Q: The target is the UPF0102 protein Apre_1291, from the Terrabacteria group, possibly just one domain of it.

Target sequence: MTYKKEFGDYGENLVEGYLKDKSYEILARNYRKPFGEIDIVAKLSDMIVFVEVKTRKNANFASPAEAVTPSKQRKVIQASQAFLIENNMTDMLMRFDVAEVIADKGEINYIENAF

Starting nanobody: QVQLQESGGGLVQAGGSLRLSCAASGYDFSNSAMAWYRQAPGKEREFVAAISSIGITKYADSVKGRFTISRDNAKNTVYLQMNSLKPEDTAVYYCAALVYFGGVFENYWGQGTQVTVSS

Here is the predicted structure of the unmutated complex.
């Protein structure tokens, strides 16, 4: 297991805990297709939420979380459609969120409707 | 404003074929998933077929092998080719769109087109 994978797994674990504390149900983690992937799929009431997790080691006086690139957005959207179709959820509400994790502090900057 | 308009319905004899079309406007069709649903009188609306923005498809068991969903992104149109039609396929067919609007998918529905299969 590489340092980058262990680092990303840590960030995703923190976000899962964060979501569970806010009454989200976790439906999947690391949902992968050849054309894209989704870090976390969660459900809140009648809504399916697709979460992109971005983990950083620390926060400087830095900018907020970097936007998900248009290319990455397309891949996440395509993978989300596959998930919804496979699970018969094409008539549900859904949302794309970004969770920025600052690993040194265990902090999460959570952005609803990020893209 | 999202608009979906079905066409191609009609009366057809059992064993025949029809092609339904759904013309879409008011959103980024190329990034949306599309589906067909149907509803017979006195019955619940049921899933027929879906297609993702990149062509991943799924069919209800009752139509698999007879119906084909397809899309033409240049024409903002989704199709349902219905072959080997049965009287049980008689229903109003609805086009549905899973439309992406920056951070949210929303569901939109057409007005429906009647398909009647006579024995």
């Amino acid at each position: 297991m590489t340092y980058k994978k262990e680092f990303g797994d840590y960030g995703e674990n923190l976000v899962e805990g964060y979501l569970k504390d806010k009454s989200y149900e976790i439906l999947a983690r690391n949902y992968r297709k050849p054309f894209g992937e989704i870090d976390i799929v969660a459900k809140l009431s009648d809504m399916i939420v697709f979460v992109e997790v971005k983990t950083r080691k620390n926060a400087n006086f830095a900018s907020p979380a970097e936007a998900v690139t248009p290319s990455k957005q397309r891949k996440v959207i395509q993978a989300s459609q596959a998930f919804l179709i496979e699970n018969n959820m094409t008539d549900m509400l859904m949302r794309f969120d970004v969770a920025e994790v600052i690993a040194d502090k265990g902090e999460i900057n959570y952005i609803e409707n990020a893209f | 404003q999202v608009q979906l308009q079905e066409s191609g319905g009609g009366l057809v004899q059992a064993g025949g074929s029809l092609r339904l079309s759904c013309a879409a406007s008011g959103y980024d069709f190329s990034n949306s998933a599309m589906a067909w649903y149907r509803q017979a009188p006195g019955k619940e609306r049921e899933f027929v077929a879906a297609i993702s923005s990149i062509g991943i498809t799924k069919y209800a068991d009752s139509v698999k092998g007879r119906f084909t969903i397809s899309r033409d992104n240049a024409k903002n149109t989704v199709y349902l080719q219905m072959n080997s039609l049965k009287p049980e396929d008689t229903a109003v067919y609805y086009c549905a769109a899973l439309v992406y609007f920056g951070g949210v998918f929303e569901n939109y529905w057409g007005q429906g087109t009647q398909v009647t299969v006579s024995s």

Where is the site?

A: It spans a target helix around Gln81 and Ile85, the following loop, and a strand around Met94. All structures and outcomes here are predicted, not measured. Each round edits the nanobody and is compared with the best design so far.

Q: What does serine 53 to lysine do?

A: It scores below the start. Ser53, in CDR2, hydrogen-bonds to target Gln81 through both backbone and side chain. The variant cannot be placed reliably, perhaps because lysine is too long for that close pairing.

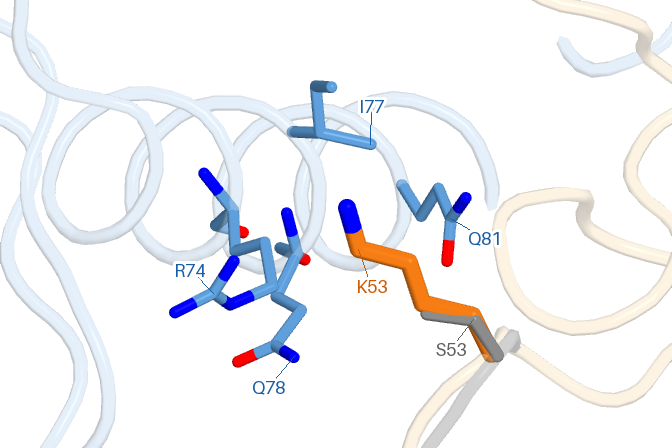
Serine 53 to lysine, overlaid on the earlier complex near target Gln78 and Gln81, with the old side chain gray, the new orange and target residues blue. Dashes in these pictures mark polar contacts in a single prediction; the description keeps to bonds found in a majority of the models.

Q: And asparagine 31 to aspartate with phenylalanine 105 to glutamate?

A: The pair underperforms in silico. The backbone of Asn31, in CDR1, bonds to target Gln81, while Phe105, in CDR3, rests against target Met94 and Phe96. No dependable complex emerges. Burying a charge in that hydrophobic patch may be costly, though neither edit is isolated.

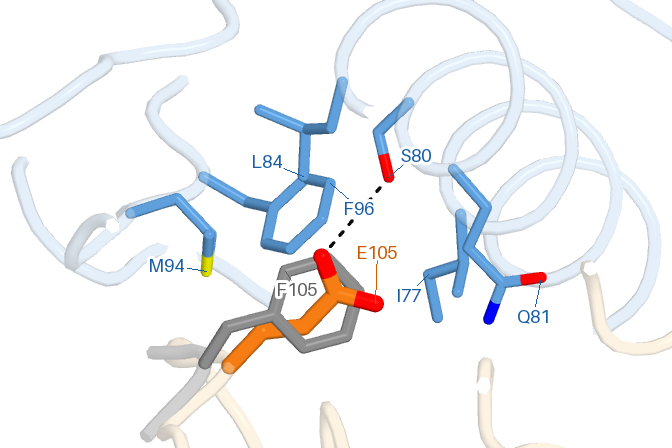
Phenylalanine 105 to glutamate, near target Met94 and Phe96.

Q: Leucine 98 to methionine with valine 104 to leucine?

A: The calculation favors this pair, and both CDR3 edits carry forward. Leu98 touches only target Met94, whereas Met98 also reaches Leu84 and Thr90. Val104 grazes target Asn113 and Leu104 has no lasting contact, so the flexible methionine may be the contributor, but that is unproven.

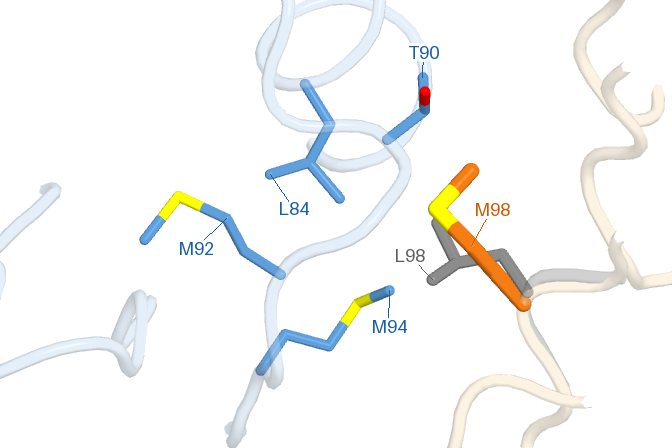
Leucine 98 to methionine, near target Leu84, Thr90 and Met94.

Q: Asparagine 107 to proline?

A: It scores above the best design so far and is kept. Hydrogen bonds to the backbone of target Asp91 and Met92 give way to packing against them. Binder Phe105 gains a backbone bond with target Met94 and replaces binder Tyr100 against target Ile77, while binder Glu106 meets target Leu93. Proline may stiffen CDR3 alongside the strand.

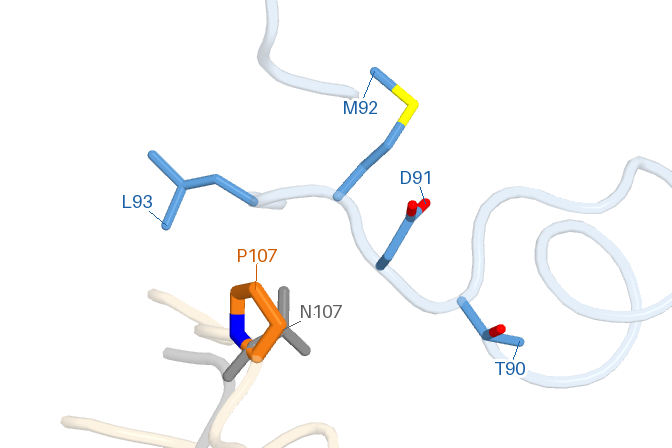
Asparagine 107 to proline, near target Asp91 and Met92.

Q: Serine 52 to isoleucine with isoleucine 54 to aspartate?

A: This is strongly disfavored by the calculation. Ser52 skims target Gln81 and Ile85, and Ile54 lies against target Phe35 and Gln78. The variant's placement is uncertain; crowding at 52 or a charge beside the aromatic ring could be responsible.

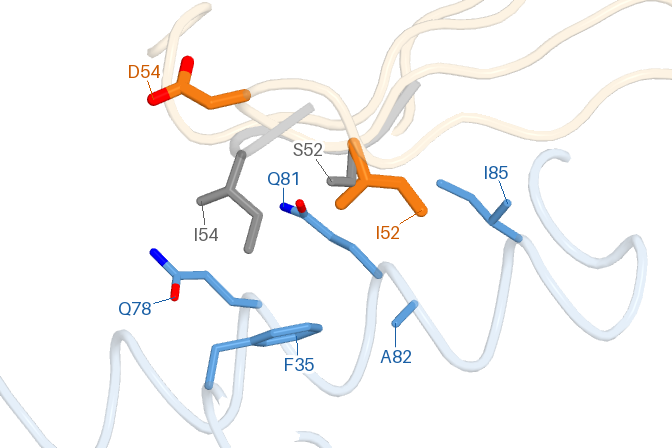
Serine 52 to isoleucine and isoleucine 54 to aspartate, overlaid on the earlier complex near target Phe35, Gln78 and Gln81.

Q: Alanine 50 to valine with lysine 58 to asparagine?

A: Together they score far below the best design so far, without a trustworthy arrangement. Both original residues touch target Ile85, and Lys58 hydrogen-bonds to target Asn88 and the Glu86 backbone. Valine may crowd the helix, or asparagine may fall short.

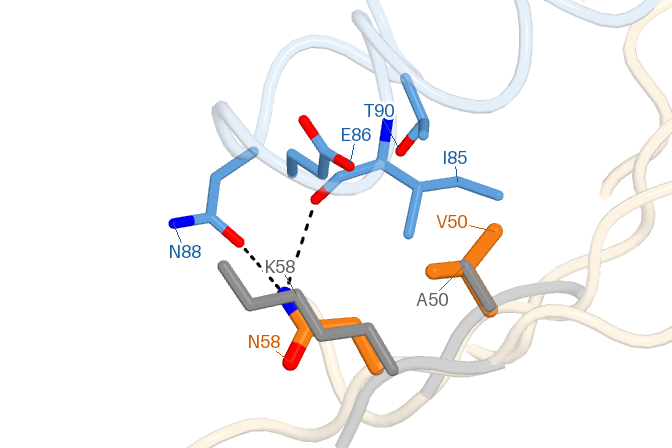
Alanine 50 to valine and lysine 58 to asparagine, near target Ile85, Glu86 and Asn88.

Q: What about asparagine 31 to serine?

A: It scores about level, so asparagine stays. Serine loses a hydrogen bond to target Arg74 but keeps the backbone bond to Gln81, suggesting the side-chain bond adds little.

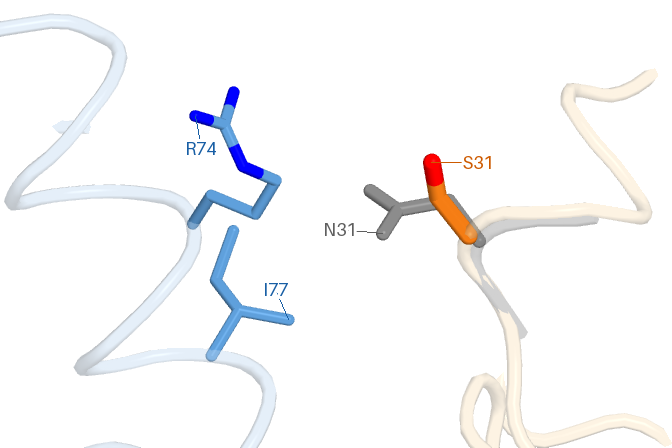
Asparagine 31 to serine, near target Arg74 and Ile77.

Q: Methionine 98 to asparagine?

A: That underperforms in silico. Packing against target Leu84, Thr90 and Met94 is traded for a hydrogen bond to the Thr90 backbone, apparently poor compensation on this largely nonpolar surface.

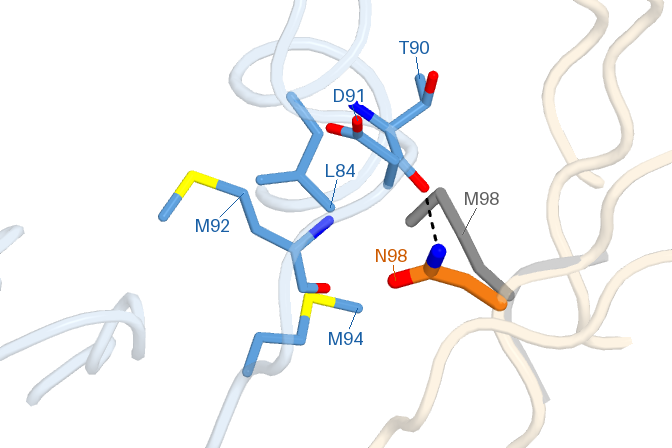
Methionine 98 to asparagine, near target Leu84, Thr90 and Met94.

Q: Serine 32 to aspartate with glycine 103 to histidine?

A: The calculation disfavors them. Either residue at 32 only brushes target Gln81. Gly103 shares a backbone bond with target Phe96, while His103 leans on target Asn113 instead. Binder Met98 and Tyr100 also lose packing against target Leu84 and Phe115, respectively, so CDR3 may shift.

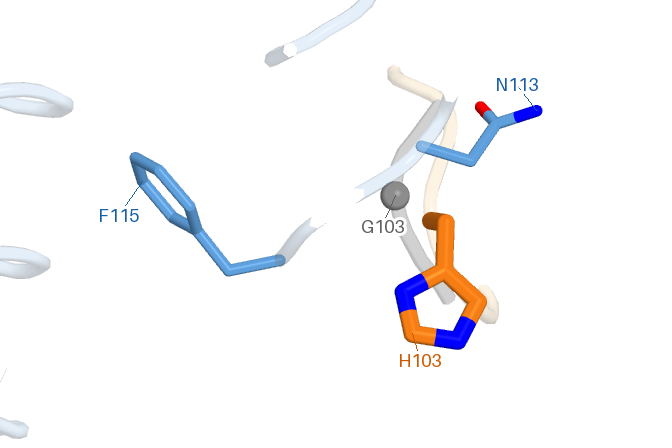
Glycine 103 to histidine, near target Asn113 and Phe115.

Q: Isoleucine 51 to arginine with lysine 58 to histidine?

A: This scores below the best design so far. Position 51 hardly reaches target Ile85 either way. His58 still touches Ile85 but loses the bonds to target Glu86 and Asn88, which a new contact between binder Phe47 and Asn88 seemingly cannot offset.

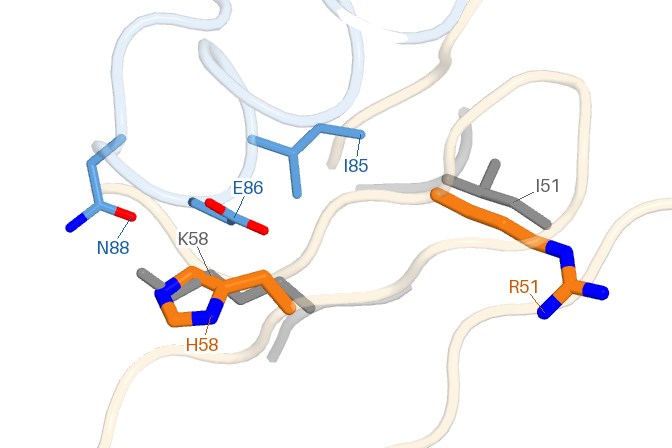
Isoleucine 51 to arginine and lysine 58 to histidine, near target Ile85, Glu86 and Asn88.

Q: Isoleucine 51 to tryptophan with lysine 58 to arginine?

A: It also underperforms in silico. Position 51 remains marginal. Arg58 lies against target Ile85 and Glu86 without lysine's hydrogen bonds, so positive charge alone may be insufficient, although tryptophan could also disturb the nanobody.

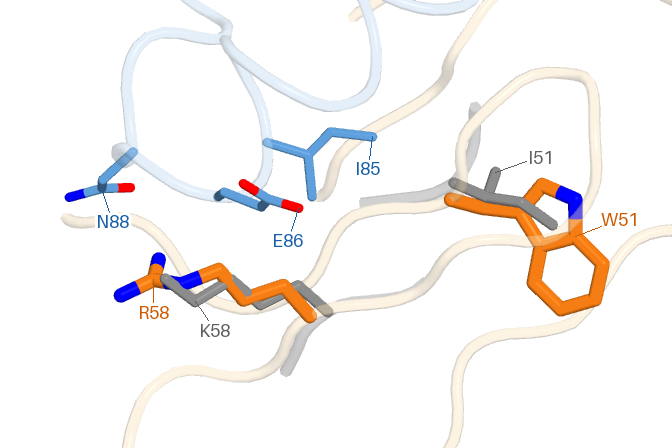
Isoleucine 51 to tryptophan and lysine 58 to arginine, near target Ile85, Glu86 and Asn88.

Q: Leucine 104 to isoleucine?

A: The calculation is essentially indifferent, and leucine stays. Packing against target Arg95 becomes glancing contact with Leu93, Met94 and Asn113.

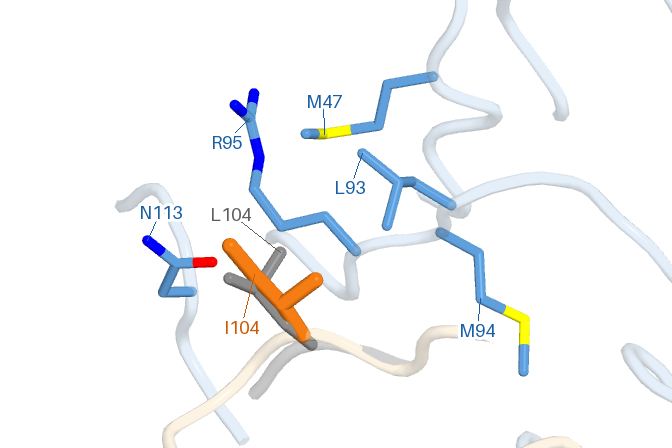
Leucine 104 to isoleucine, near target Leu93, Arg95 and Asn113.

Q: Isoleucine 54 to valine?

A: It scores about the same and is not adopted. The smaller branched side chain still covers target Phe35 and Gln78, which seems sufficient, though binder Met98 slips off target Leu84.

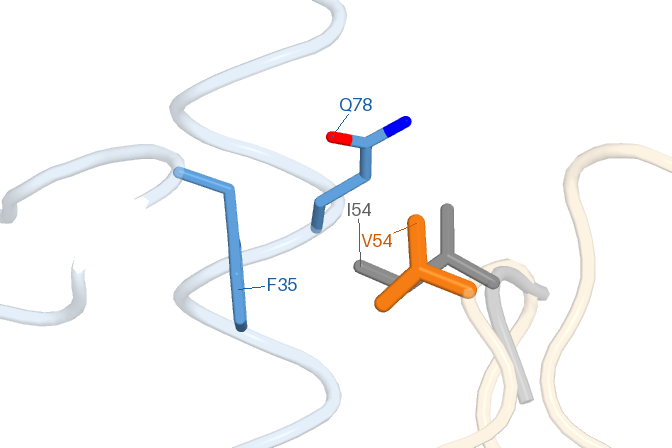
Isoleucine 54 to valine, near target Phe35 and Gln78.

Q: Alanine 33 to leucine with tyrosine 100 to leucine?

A: This outperforms the best design so far in silico, and both edits are kept. Ala33 touches only target Gln81; Leu33 adds Leu84, Ile85 and Thr90. Leu100 gives up tyrosine's packing and hydrogen bond with target Phe115. Binder Met98 also leaves target Leu84 and Thr90, and binder Phe105 leaves target Ile77. Fuller coverage of the helix plausibly outweighs these losses, but the edits are not separated.

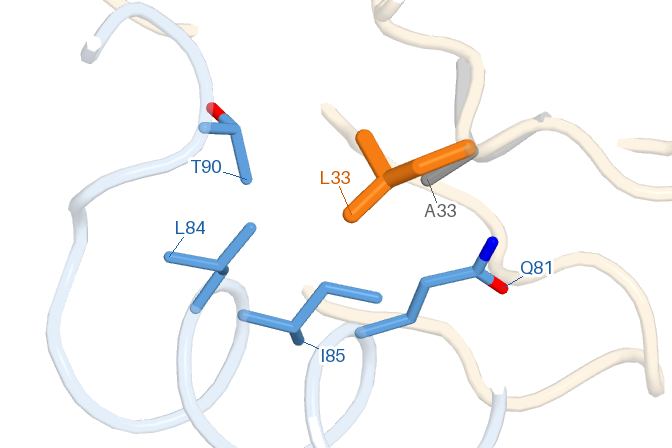
Alanine 33 to leucine, near target Gln81, Leu84, Ile85 and Thr90.

Q: Glycine 103 to methionine?

A: The two score alike, so glycine remains. Gly103 now only skirts target Arg95 and Asn113, and methionine settles against Asn113 without evident benefit.

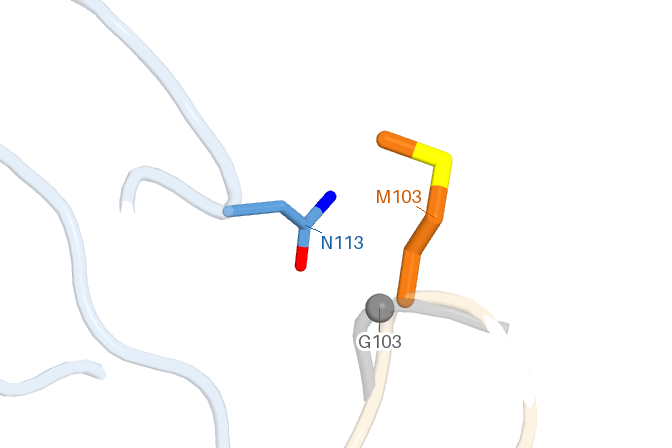
Glycine 103 to methionine, near target Asn113.

Q: What does lysine 58 to histidine do alone?

A: It is disfavored by the calculation. Contact with target Ile85 survives, but the hydrogen bonds to Glu86 and Asn88 disappear. With no accompanying edit, this points more directly to the value of lysine's reach and terminal amine.

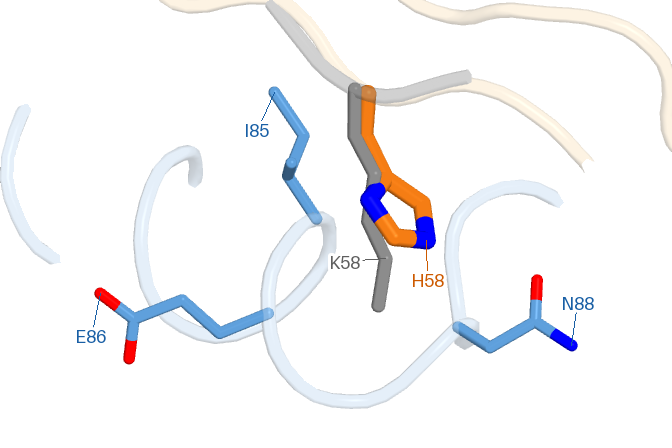
Lysine 58 to histidine, near target Ile85, Glu86 and Asn88.

Q: Serine 52 to phenylalanine?

A: That scores far below the best design so far, and no convincing complex is predicted. Serine only lightly meets target Gln81 and Ile85, but probably occupies a gap too narrow for a ring.

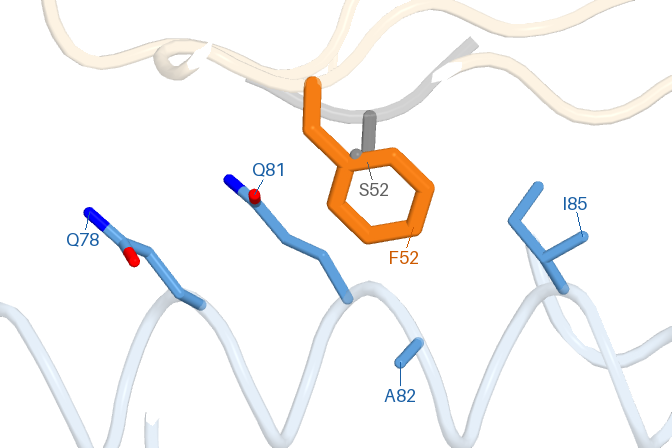
Serine 52 to phenylalanine, near target Gln81, Ala82 and Ile85.

Q: Lysine 58 to valine with proline 107 to phenylalanine?

A: The pair underperforms badly in silico, leaving its position unresolved. Valine cannot reproduce lysine's bonds to target Glu86 and Asn88, and phenylalanine replaces the compact proline against target Asp91. Either could matter.

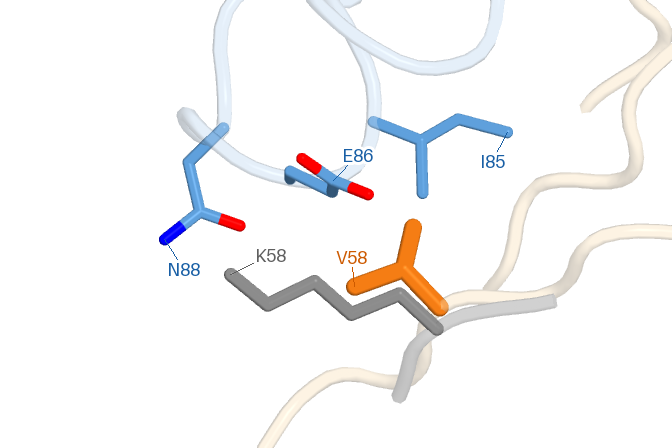
Lysine 58 to valine, near target Ile85, Glu86 and Asn88.

Q: And leucine 104 to isoleucine on the current design?

A: Here it scores above the best design so far and is kept. Leu104 touches target Met47, Leu93 and Arg95; isoleucine retains Met47 and Leu93. These contacts do not explain the gain. The same edit is neutral before positions 33 and 100 change, so context may matter.

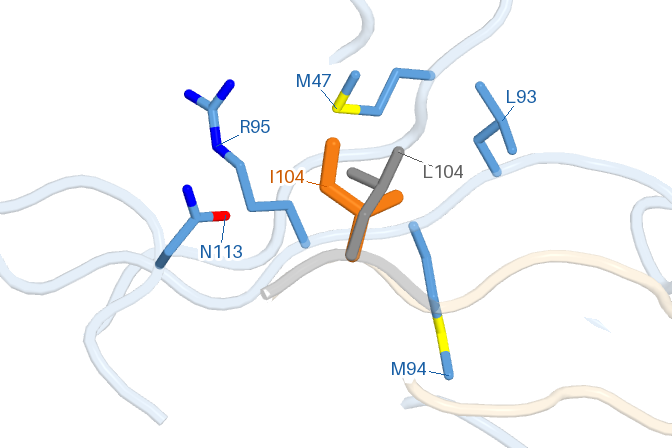
Leucine 104 to isoleucine, near target Met47, Leu93 and Arg95.

Q: Which design is best overall?

A: The one carrying Leu33, Met98, Leu100, Ile104 and Pro107. It scores far above the start, with a confidently predicted interface.

Its sequence: QVQLQESGGGLVQAGGSLRLSCAASGYDFSNSLMAWYRQAPGKEREFVAAISSIGITKYADSVKGRFTISRDNAKNTVYLQMNSLKPEDTAVYYCAAMVLFGGIFEPYWGQGTQVTVSS

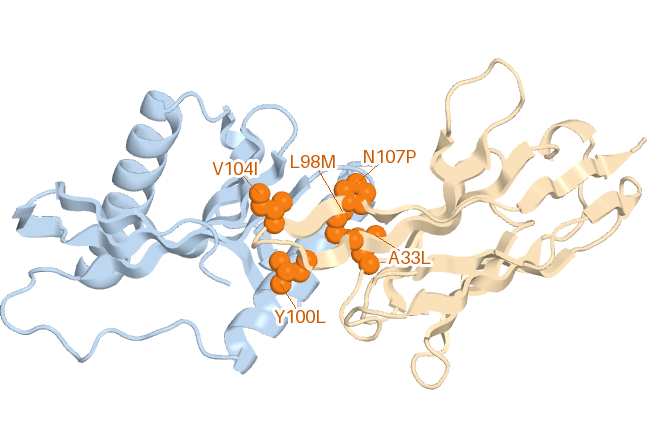
The final complex, with the target pale blue, the binder pale orange and side chains that differ from the start as orange spheres.

Q: What does this target want from a binder?

A: Along the target helix, the predictions favor hydrophobic cover from Leu33 and Ala50, hydrogen bonds from Ser53 and the backbone of residue 31 to target Gln81, and Lys58 reaching target Glu86 and Asn88. Isoleucine or valine at 54 joins Ile56 against target Phe35.

Along the loop and strand, they favor Tyr37 bonding to target Thr90, Pro107 against target Asp91, Ile104 against target Met47 and Leu93, and aromatic Phe105 against target Met94 and Phe96.

They disfavor bulk at binder position 52, lysine at 53, asparagine at 98 and replacing Lys58. Acidic residues at 54 and 105 also look risky, though that evidence comes only from paired edits.